# Mutating a minibinder against an XRE family regulator

The starting design is a 70-residue minibinder with two helices and three strands. Its first strand pairs with a strand of the target, an XRE family transcriptional regulator from Bifidobacteriaceae, and its helices rest on the neighboring surface.

Target: MSNLDYNLPEPTKAQLEYARYLSRFQAPRERRTLFARTESDIAAAFREETANHSWNADDLASQAGIDPRFADALLQRGEAPIEAVFSAADALGIDIAALPLSSLGNTR

Starting design: SEEIKFADLFEIGKKGEDVVVSFRIEGDNIRVSVFDSKSGKELSITIPKSQLSELKEKVENLIKEIKLLN

Predicted complex (target, then binder):
């Protein structure tokens, strides 16, 4: 069966190497590593984890201690002040890995 | 000071060929790590959330430093 409307990037070599590195340092609590290349990646992952907690946007805002408007913007567009992004990430148990553009095949 | 958007950190990645930059929140602090996939080396620093306006510069410096180790 073919899938439509999914735009998930293939893991790069750098992402795979980083995942192997992280496997040696298991945290006391479960955390998800997000490999983000765009704000869309941020939004999609944060929506997924918010749903996994059975939270809506207001619940995320309350748990992260951030303005509900930032929680909405984060879940819709991945657009929020960096403090709000990190506070939401902590509430959701997300560690963020940001990759260089060269791993996306843009330039040499 | 001006708010930094997380998207601004994607531009920093351009300077770190084969480097993964990661952020982990540890209470009132952010653990910032750079991992060089070619050498397998890692450097990390911990900064207080009050210094997030400086995060971009600190990440750039970590990338520069890990490259000098290789």
């Amino acid at each position: 069966m073919s899938n439509l409307d999914y735009n998930l990037p293939e893991p790069t070599k750098a992402q795979l190497e980083y995942a192997r590195y992280l496997s040696r340092f298991q945290a006391p609590r479960e955390r998800r590593t997000l490999f983000a290349r765009t704000e869309s990646d941020i939004a999609a992952a944060f929506r997924e984890e918010t749903a996994n907690h059975s939270w809506n946007a207001d619940d995320l805002a309350s748990q992260a201690g951030i303005d509900p408007r930032f929680a909405d913007a984060l879940l819709q567009r991945g657009e929020a002040p960096i403090e709000a992004v990190f506070s939401a990430a902590d509430a959701l148990g997300i560690d963020i890995a940001a990759l260089p553009l060269s791993s996306l095949g843009n330039t040499r | 000071s001006e708010e930094i958007k997380f998207a601004d950190l994607f531009e920093i990645g351009k300077k770190g060929e084969d480097v993964v930059v990661s952020f982990r929140i540890e209470g009132d602090n952010i653990r910032v790590s750079v991992f060089d996939s070619k050498s397998g080396k890692e450097l990390s620093i911990t900064i207080p959330k009050s210094q997030l306006s400086e995060l971009k510069e600190k990440v750039e410096n970590l990338i520069k430093e890990i490259k000098l180790l290789n």

All structures and outcomes here come from computation, not from measured affinities. Each mutant is made from the best design so far and compared with it, and only improvements carry forward.

## I4V/I30Y/E42R

The binder's Ile4 packs and forms a backbone hydrogen bond with target Ile82, Ile30 touches target Phe86, and Glu42 hydrogen-bonds to target Tyr21. What does I4V/I30Y/E42R do to binding?

It weakens predicted binding, and the mutant cannot be placed reliably. Three contact points change together, so none can be blamed alone.

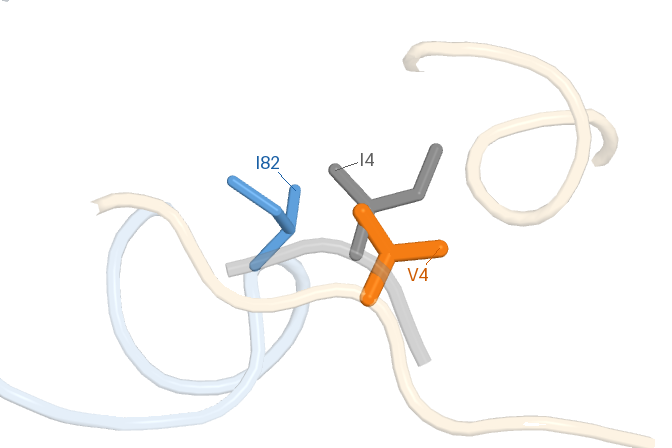
I4V beside target Ile82, with the old side chain gray, the new one orange and target residues blue. In every panel, a dashed line is a polar contact in that particular model; a bond that most other predictions lack is treated as absent in the text.

## F23M

In the binder's first strand, Phe23 packs against target Phe86 and Ile96, and its backbone bonds to Ile96. Does F23M make the binder less effective?

Yes, it is predicted to be less effective, with an uncertain pose. Flexible methionine probably fills this hydrophobic site less well than a flat ring.

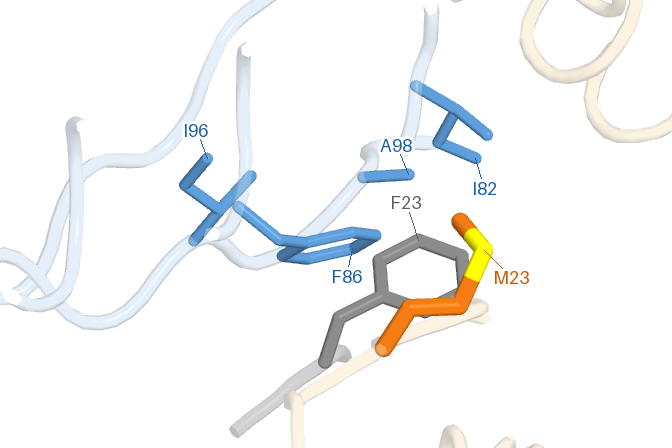
F23M with target Ile82, Phe86, Ile96 and Ala98.

## I25V

Further along that strand, Ile25 touches target Phe86 and Asp90. Does I25V compromise binding?

It doesn't; predicted binding is far stronger, and I25V is kept. Valine retains both contacts, while binder Phe10 gains target Ile42 and binder Lys14 loses target Leu101. One carbon fewer may let the strand seat more comfortably.

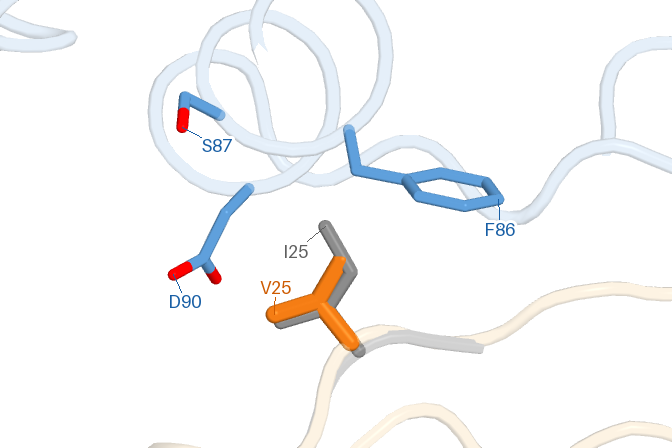
I25V with target Phe86, Ser87 and Asp90.

## A7D

Ala7, in the binder's first helix, lies against target Glu39. How does A7D affect binding?

It greatly weakens modelled binding, leaving no dependable pose. Aspartate would bring a negative charge next to the glutamate, so repulsion is a likely cause.

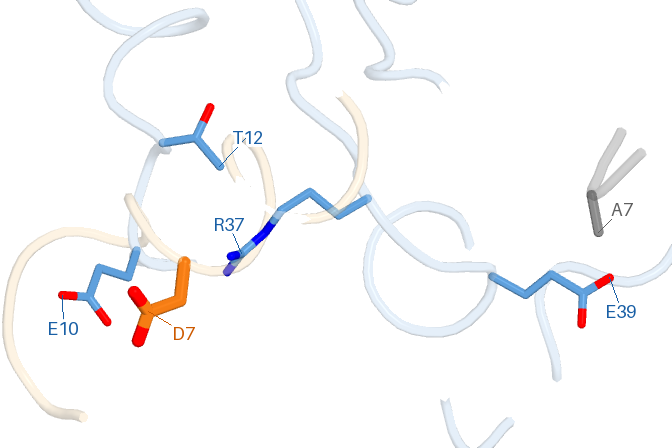
A7D overlaid on the earlier pose, with target Arg37 and Glu39.

## E2S/R31V/Q51E

The binder's Glu2 and Gln51, in loops, and its Arg31, in the second strand, make no steady target contact. Does E2S/R31V/Q51E render it less effective?

Yes, less effective in the prediction. The new residues make no steady contact either, but binder Arg24 moves away from target Arg31 and loses its salt bridge to target Asp95. That indirect loss may be the reason.

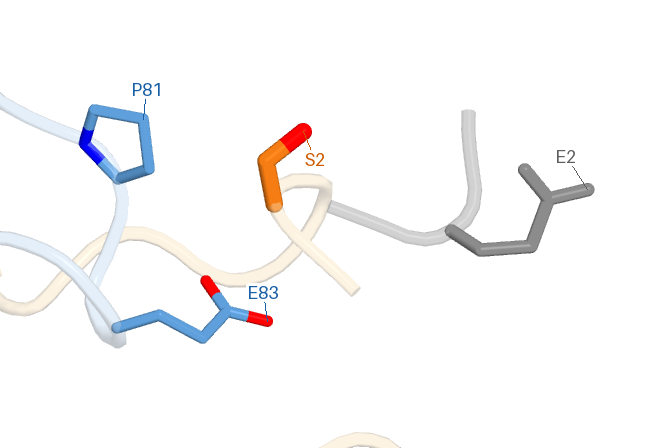
E2S near target Pro81 and Glu83, with the old binder laid onto the new pose.

## G16Y

Gly16, in a binder loop, only grazes target Pro100. Is binding compromised by G16Y?

Yes, computed binding falls. Tyrosine likewise just brushes Pro100, although binder Lys14 regains target Leu101. The contacts don't explain the decline; the loop may need glycine's flexibility.

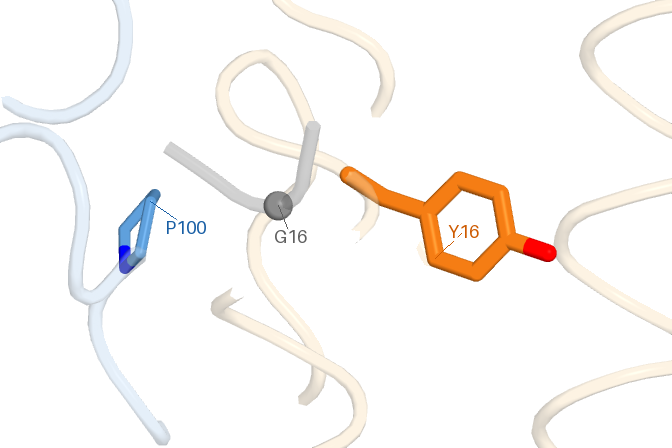
G16Y beside target Pro100.

## E3R/F10E/F35L

Binder Glu3 touches target Pro81. Phe10 packs against target Arg37, Thr38, Ile42 and Leu101, with a backbone bond to the last, and Phe35 covers target Glu17, Tyr18 and Tyr21. What does E3R/F10E/F35L do to binding?

It sharply weakens predicted binding, and no trustworthy pose emerges. Losing two aromatic rings and putting a charge in a packed site could both contribute.

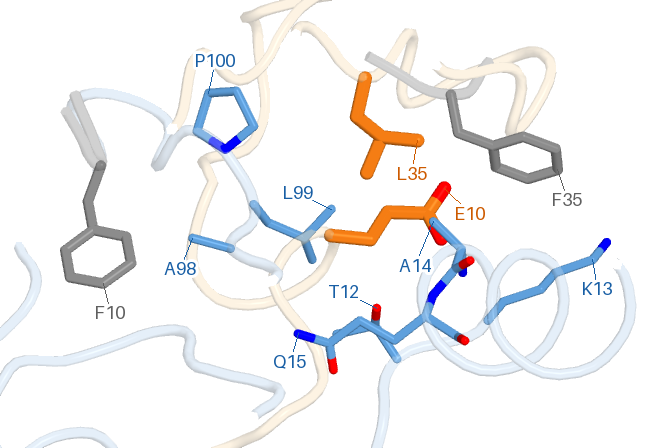
F10E and F35L overlaid on the earlier pose, with target residues including Ala14, Ala98 and Leu99.

## F10Y

Phe10 reaches from the binder's first helix to target Arg37, Thr38, Ile42 and Leu101. Does F10Y make the binder less effective?

Yes, it is expected to be far less effective, and its placement is uncertain. Tyrosine adds only a hydroxyl, which suggests the site lacks room or a hydrogen-bonding partner for it.

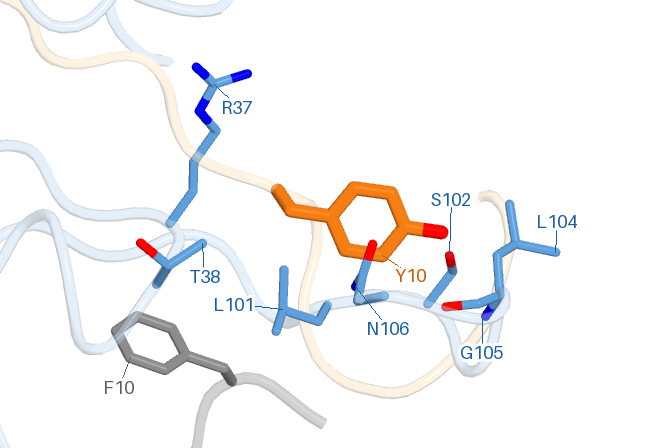
F10Y overlaid on the earlier pose, with target Arg37, Thr38 and Leu101.

## R24M

Arg24, in the binder's first strand, forms a salt bridge with target Asp95 but also lies near the like charge of target Arg31. Does R24M compromise binding?

Yes, severely, according to the prediction. Methionine still touches Asp95 but cannot pair with its charge. The pose shifts, and binder Val20 loses target Ala97. The salt bridge apparently outweighs the nearby repulsion.

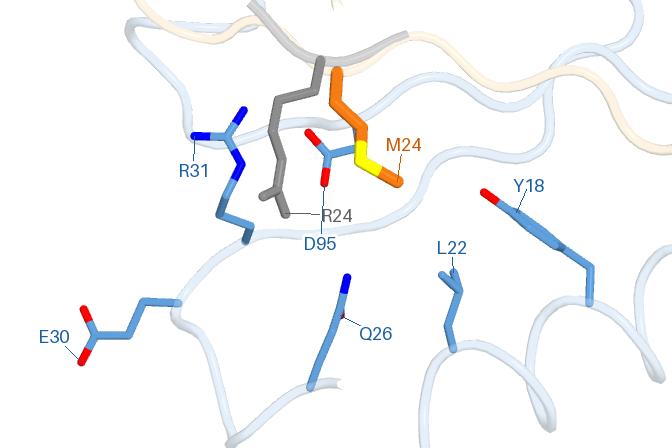
R24M with target Tyr18, Arg31 and Asp95.

## F35L

From the binder's second strand, Phe35 rests on Glu17, Tyr18 and Tyr21 of a target helix. What happens to binding with F35L alone?

Modelled binding weakens. Leucine touches target Ala14 and Tyr18 in a shifted pose. Binder Val20 loses target Ala14 and Ala97, and binder Ser37 loses target Glu17. A broad ring probably spans the two tyrosines better.

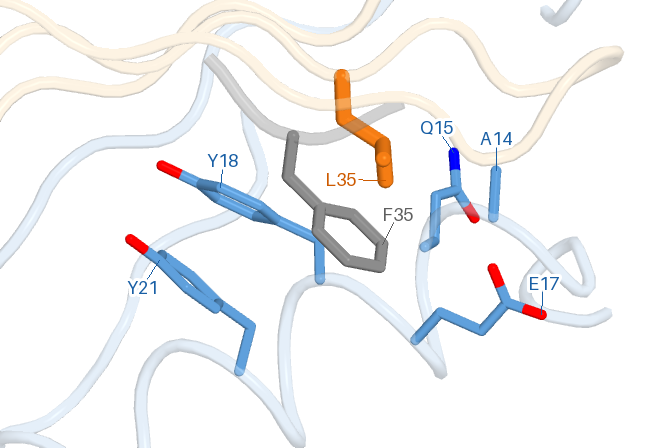
F35L with target Ala14, Glu17, Tyr18 and Tyr21.

## D8A

Asp8, in the binder's first helix, has no lasting contact with the target. Does D8A render the binder less effective?

Yes, it is predicted to be much less effective, with no reliable pose. The contacts offer no explanation, though the aspartate might support the binder's own fold.

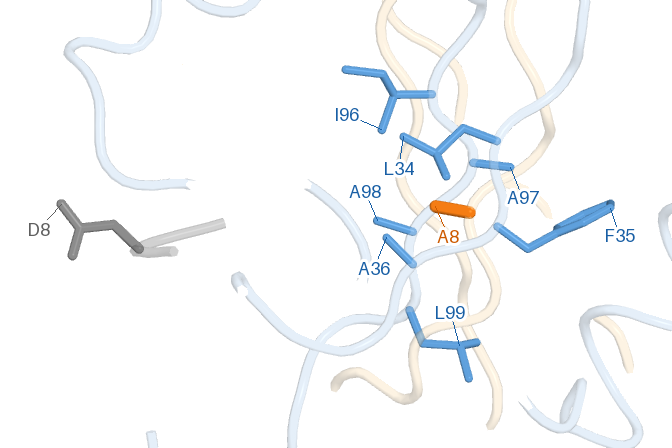
D8A overlaid on the earlier pose, with target residues including Ala36, Ile96 and Ala98.

## E3L

Glu3, near the binder's N-terminus, packs against target Pro81. Is binding compromised by E3L?

Yes, computed binding drops. Leucine keeps the same contact, so the cause is unclear. This loop position may simply suit a polar residue better.

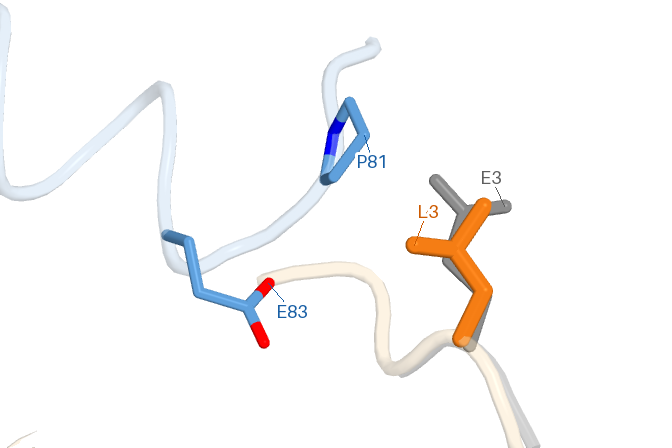
E3L with target Pro81 and Glu83.

## F35Y

Binder Phe35 sits against target Glu17, Tyr18 and Tyr21. What does F35Y do to binding?

It weakens predicted binding. Tyrosine only skims Glu17 and Tyr18 and loses Tyr21, while binder Val20 loses target Ala97. Together with the leucine result, this suggests the site prefers a ring without a polar tip.

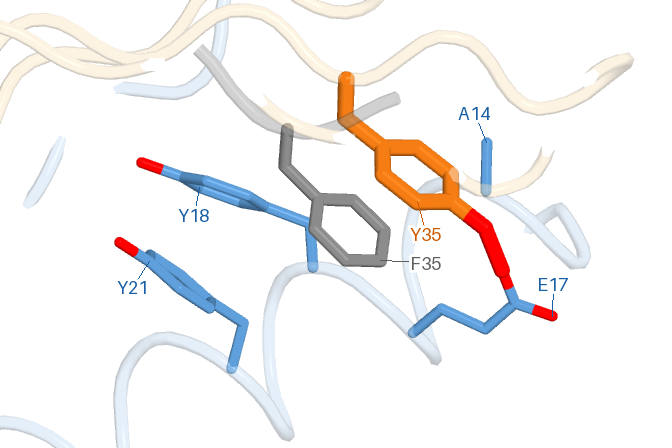
F35Y with target Ala14, Glu17, Tyr18 and Tyr21.

## F23V

In the best design so far, Phe23 packs against target Phe86 and makes a backbone bond to target Ile96. Does F23V make the binder less effective?

Yes, far less effective in the model, which cannot settle on a pose. Valine suits strands but, like methionine, lacks the ring that seems to matter beside Phe86.

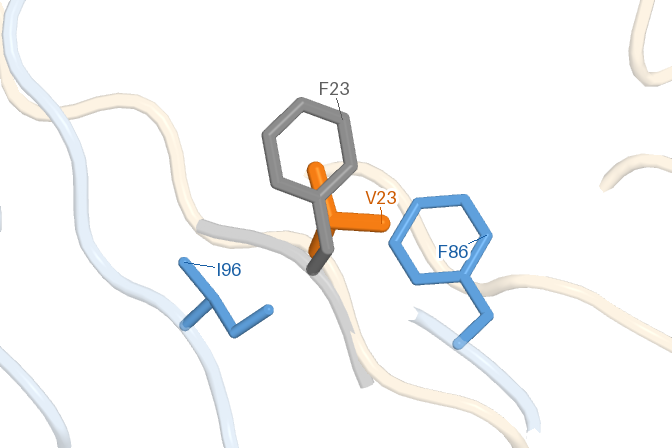
F23V overlaid on the earlier pose, with target Phe86 and Ile96.

## L52I

Leu52, in the binder's second helix, touches target Glu83 and Phe86. Does L52I compromise binding?

Yes, predicted binding declines. Isoleucine keeps both contacts and adds target Ile82, while binder Glu3 loses target Pro81. Branching close to the backbone may suit this helix less well.

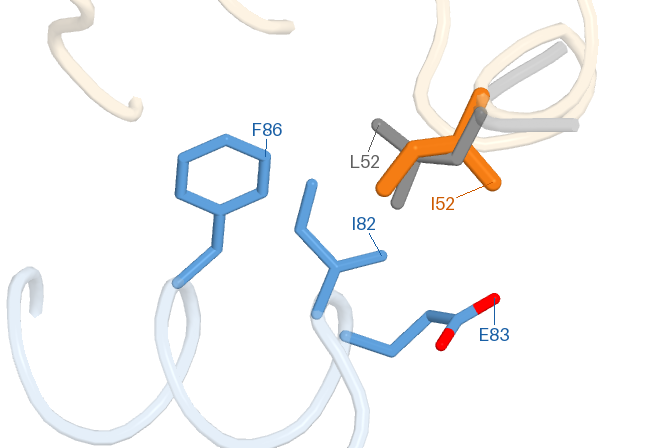
L52I with target Ile82, Glu83 and Phe86.

## L9F/E17P/S22H

The binder's helical Leu9 packs against target Ile82, and its loop residue Glu17 grazes target Ala14, Leu99 and Pro100. Ser22, in the first strand, hydrogen-bonds to target Tyr18 and touches target Ala97. How does L9F/E17P/S22H affect binding?

It strengthens predicted binding, and all three mutations are kept. In a shifted pose, His22 hydrogen-bonds to target Asp95 and packs against target Leu22 and Ala97. Phe9 merely brushes target Ile82 and Ala98, and Pro17 skims target Pro100. Binder Phe6 trades target Val85 and Phe86 for Ala98, Lys14 gains target Leu101, and Val20 loses target Ala14. The new hydrogen bond may help, but no mutation is tested alone.

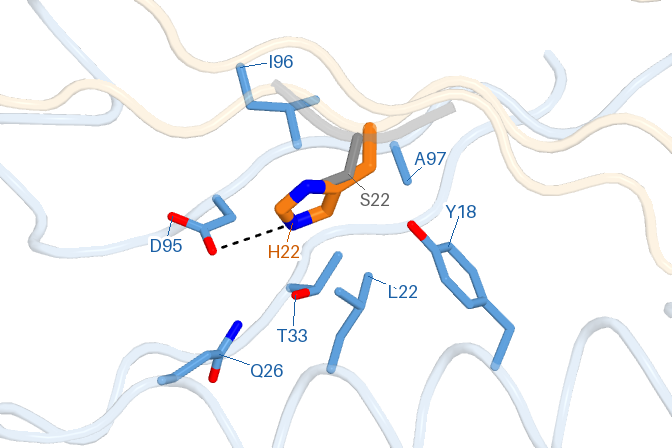
S22H with target Tyr18, Leu22, Asp95 and Ala97.

## S1D/E2S/V19I

The binder's Ser1 and Glu2 have no steady target contact, and Val19, in the first strand, lightly touches target Ala98 and Pro100. Does S1D/E2S/V19I render the binder less effective?

Yes, it is computed to be far less effective, and its position is uncertain. Such sparse contacts neither explain the drop nor single out a mutation.

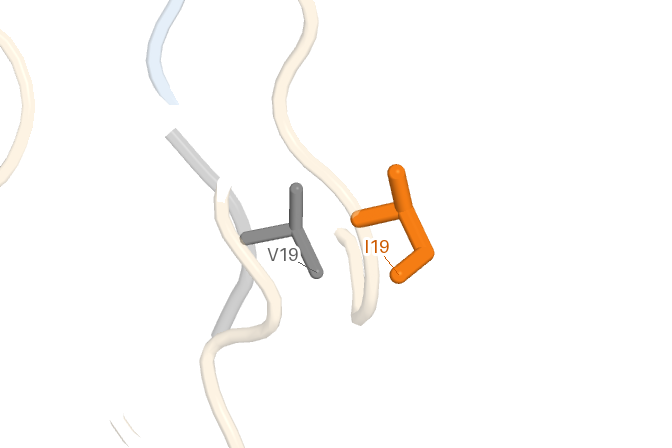
V19I overlaid on the earlier pose, with no target residue close enough to draw.

## V21I

Binder Val21 pairs with target Ala98 through a backbone hydrogen bond. Is binding compromised by V21I?

No, predicted binding strengthens, and V21I is kept. The backbone bond remains and no contact is added, so the gain may come from better packing within the binder.

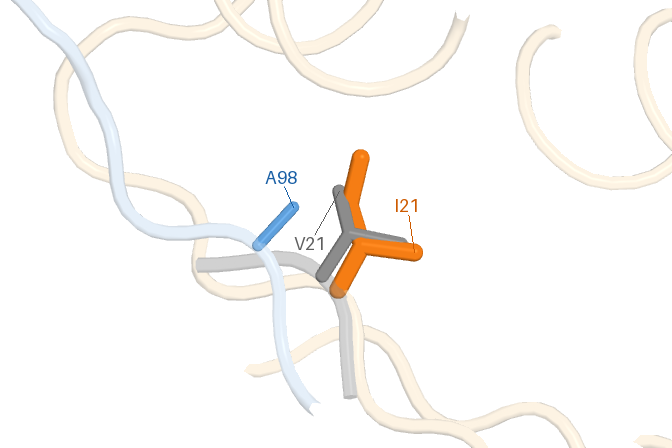
V21I beside target Ala98.

## G13T

Gly13, in the binder's first helix, makes no steady target contact. What does G13T do to binding?

Nothing notable; modelled binding holds steady, and the mutation is not kept. Threonine reaches target Ala98 and Pro100, and binder Val20 gains target Tyr21. A helix's dislike of threonine may offset these additions.

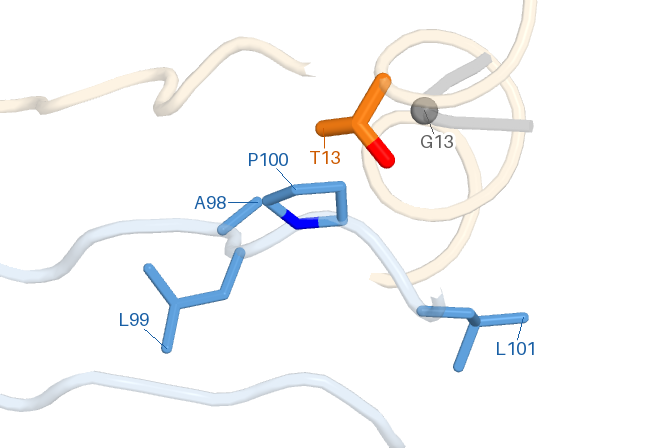
G13T with target Ala98, Leu99, Pro100 and Leu101.

## The final design

The best design overall carries L9F/E17P/S22H/V21I/I25V. It is predicted to bind far better than the start, and its interface is modelled with confidence.

Final design: SEEIKFADFFEIGKKGPDVVIHFRVEGDNIRVSVFDSKSGKELSITIPKSQLSELKEKVENLIKEIKLLN

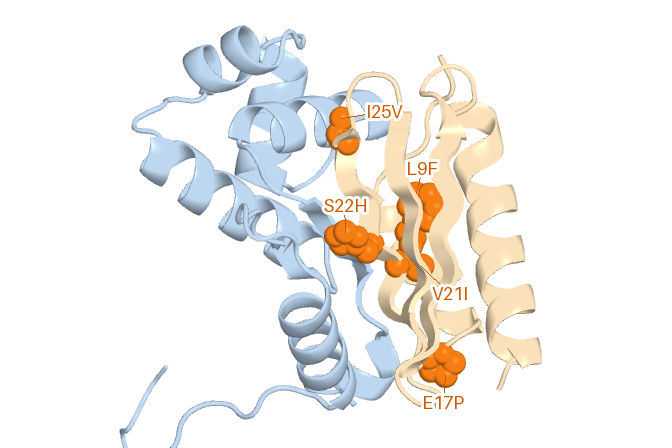
The final complex, target pale blue and binder pale orange, with side chains that differ from the start as orange spheres.

## What this target wants

The predictions favor a strand paired with the target's own, with backbone bonds from binder positions 21 and 23 to target Ala98 and Ile96. Along it they prefer isoleucine at 21, phenylalanine at 23 and compact valine at 25, the last two against target Phe86. Arg24 supplies a salt bridge to target Asp95. His22 hydrogen-bonds to target Asp95 and Tyr18 in the final model, though its separate value is untested.

Around the strand, they favor phenylalanine at binder position 10 near target Ile42, phenylalanine at 35 against target Tyr18 and Tyr21, and leucine at 52 against target Phe86. Binder Ile4 and Phe6 cover target Ile82.

They disfavor adding a hydroxyl at binder position 10 or 35, removing the ring at 23 or 35, neutralizing Arg24, and placing an acid at 7 beside target Glu39. They also favor leaving binder Glu3, Asp8 and Gly16 alone, even though these touch little or none of the target.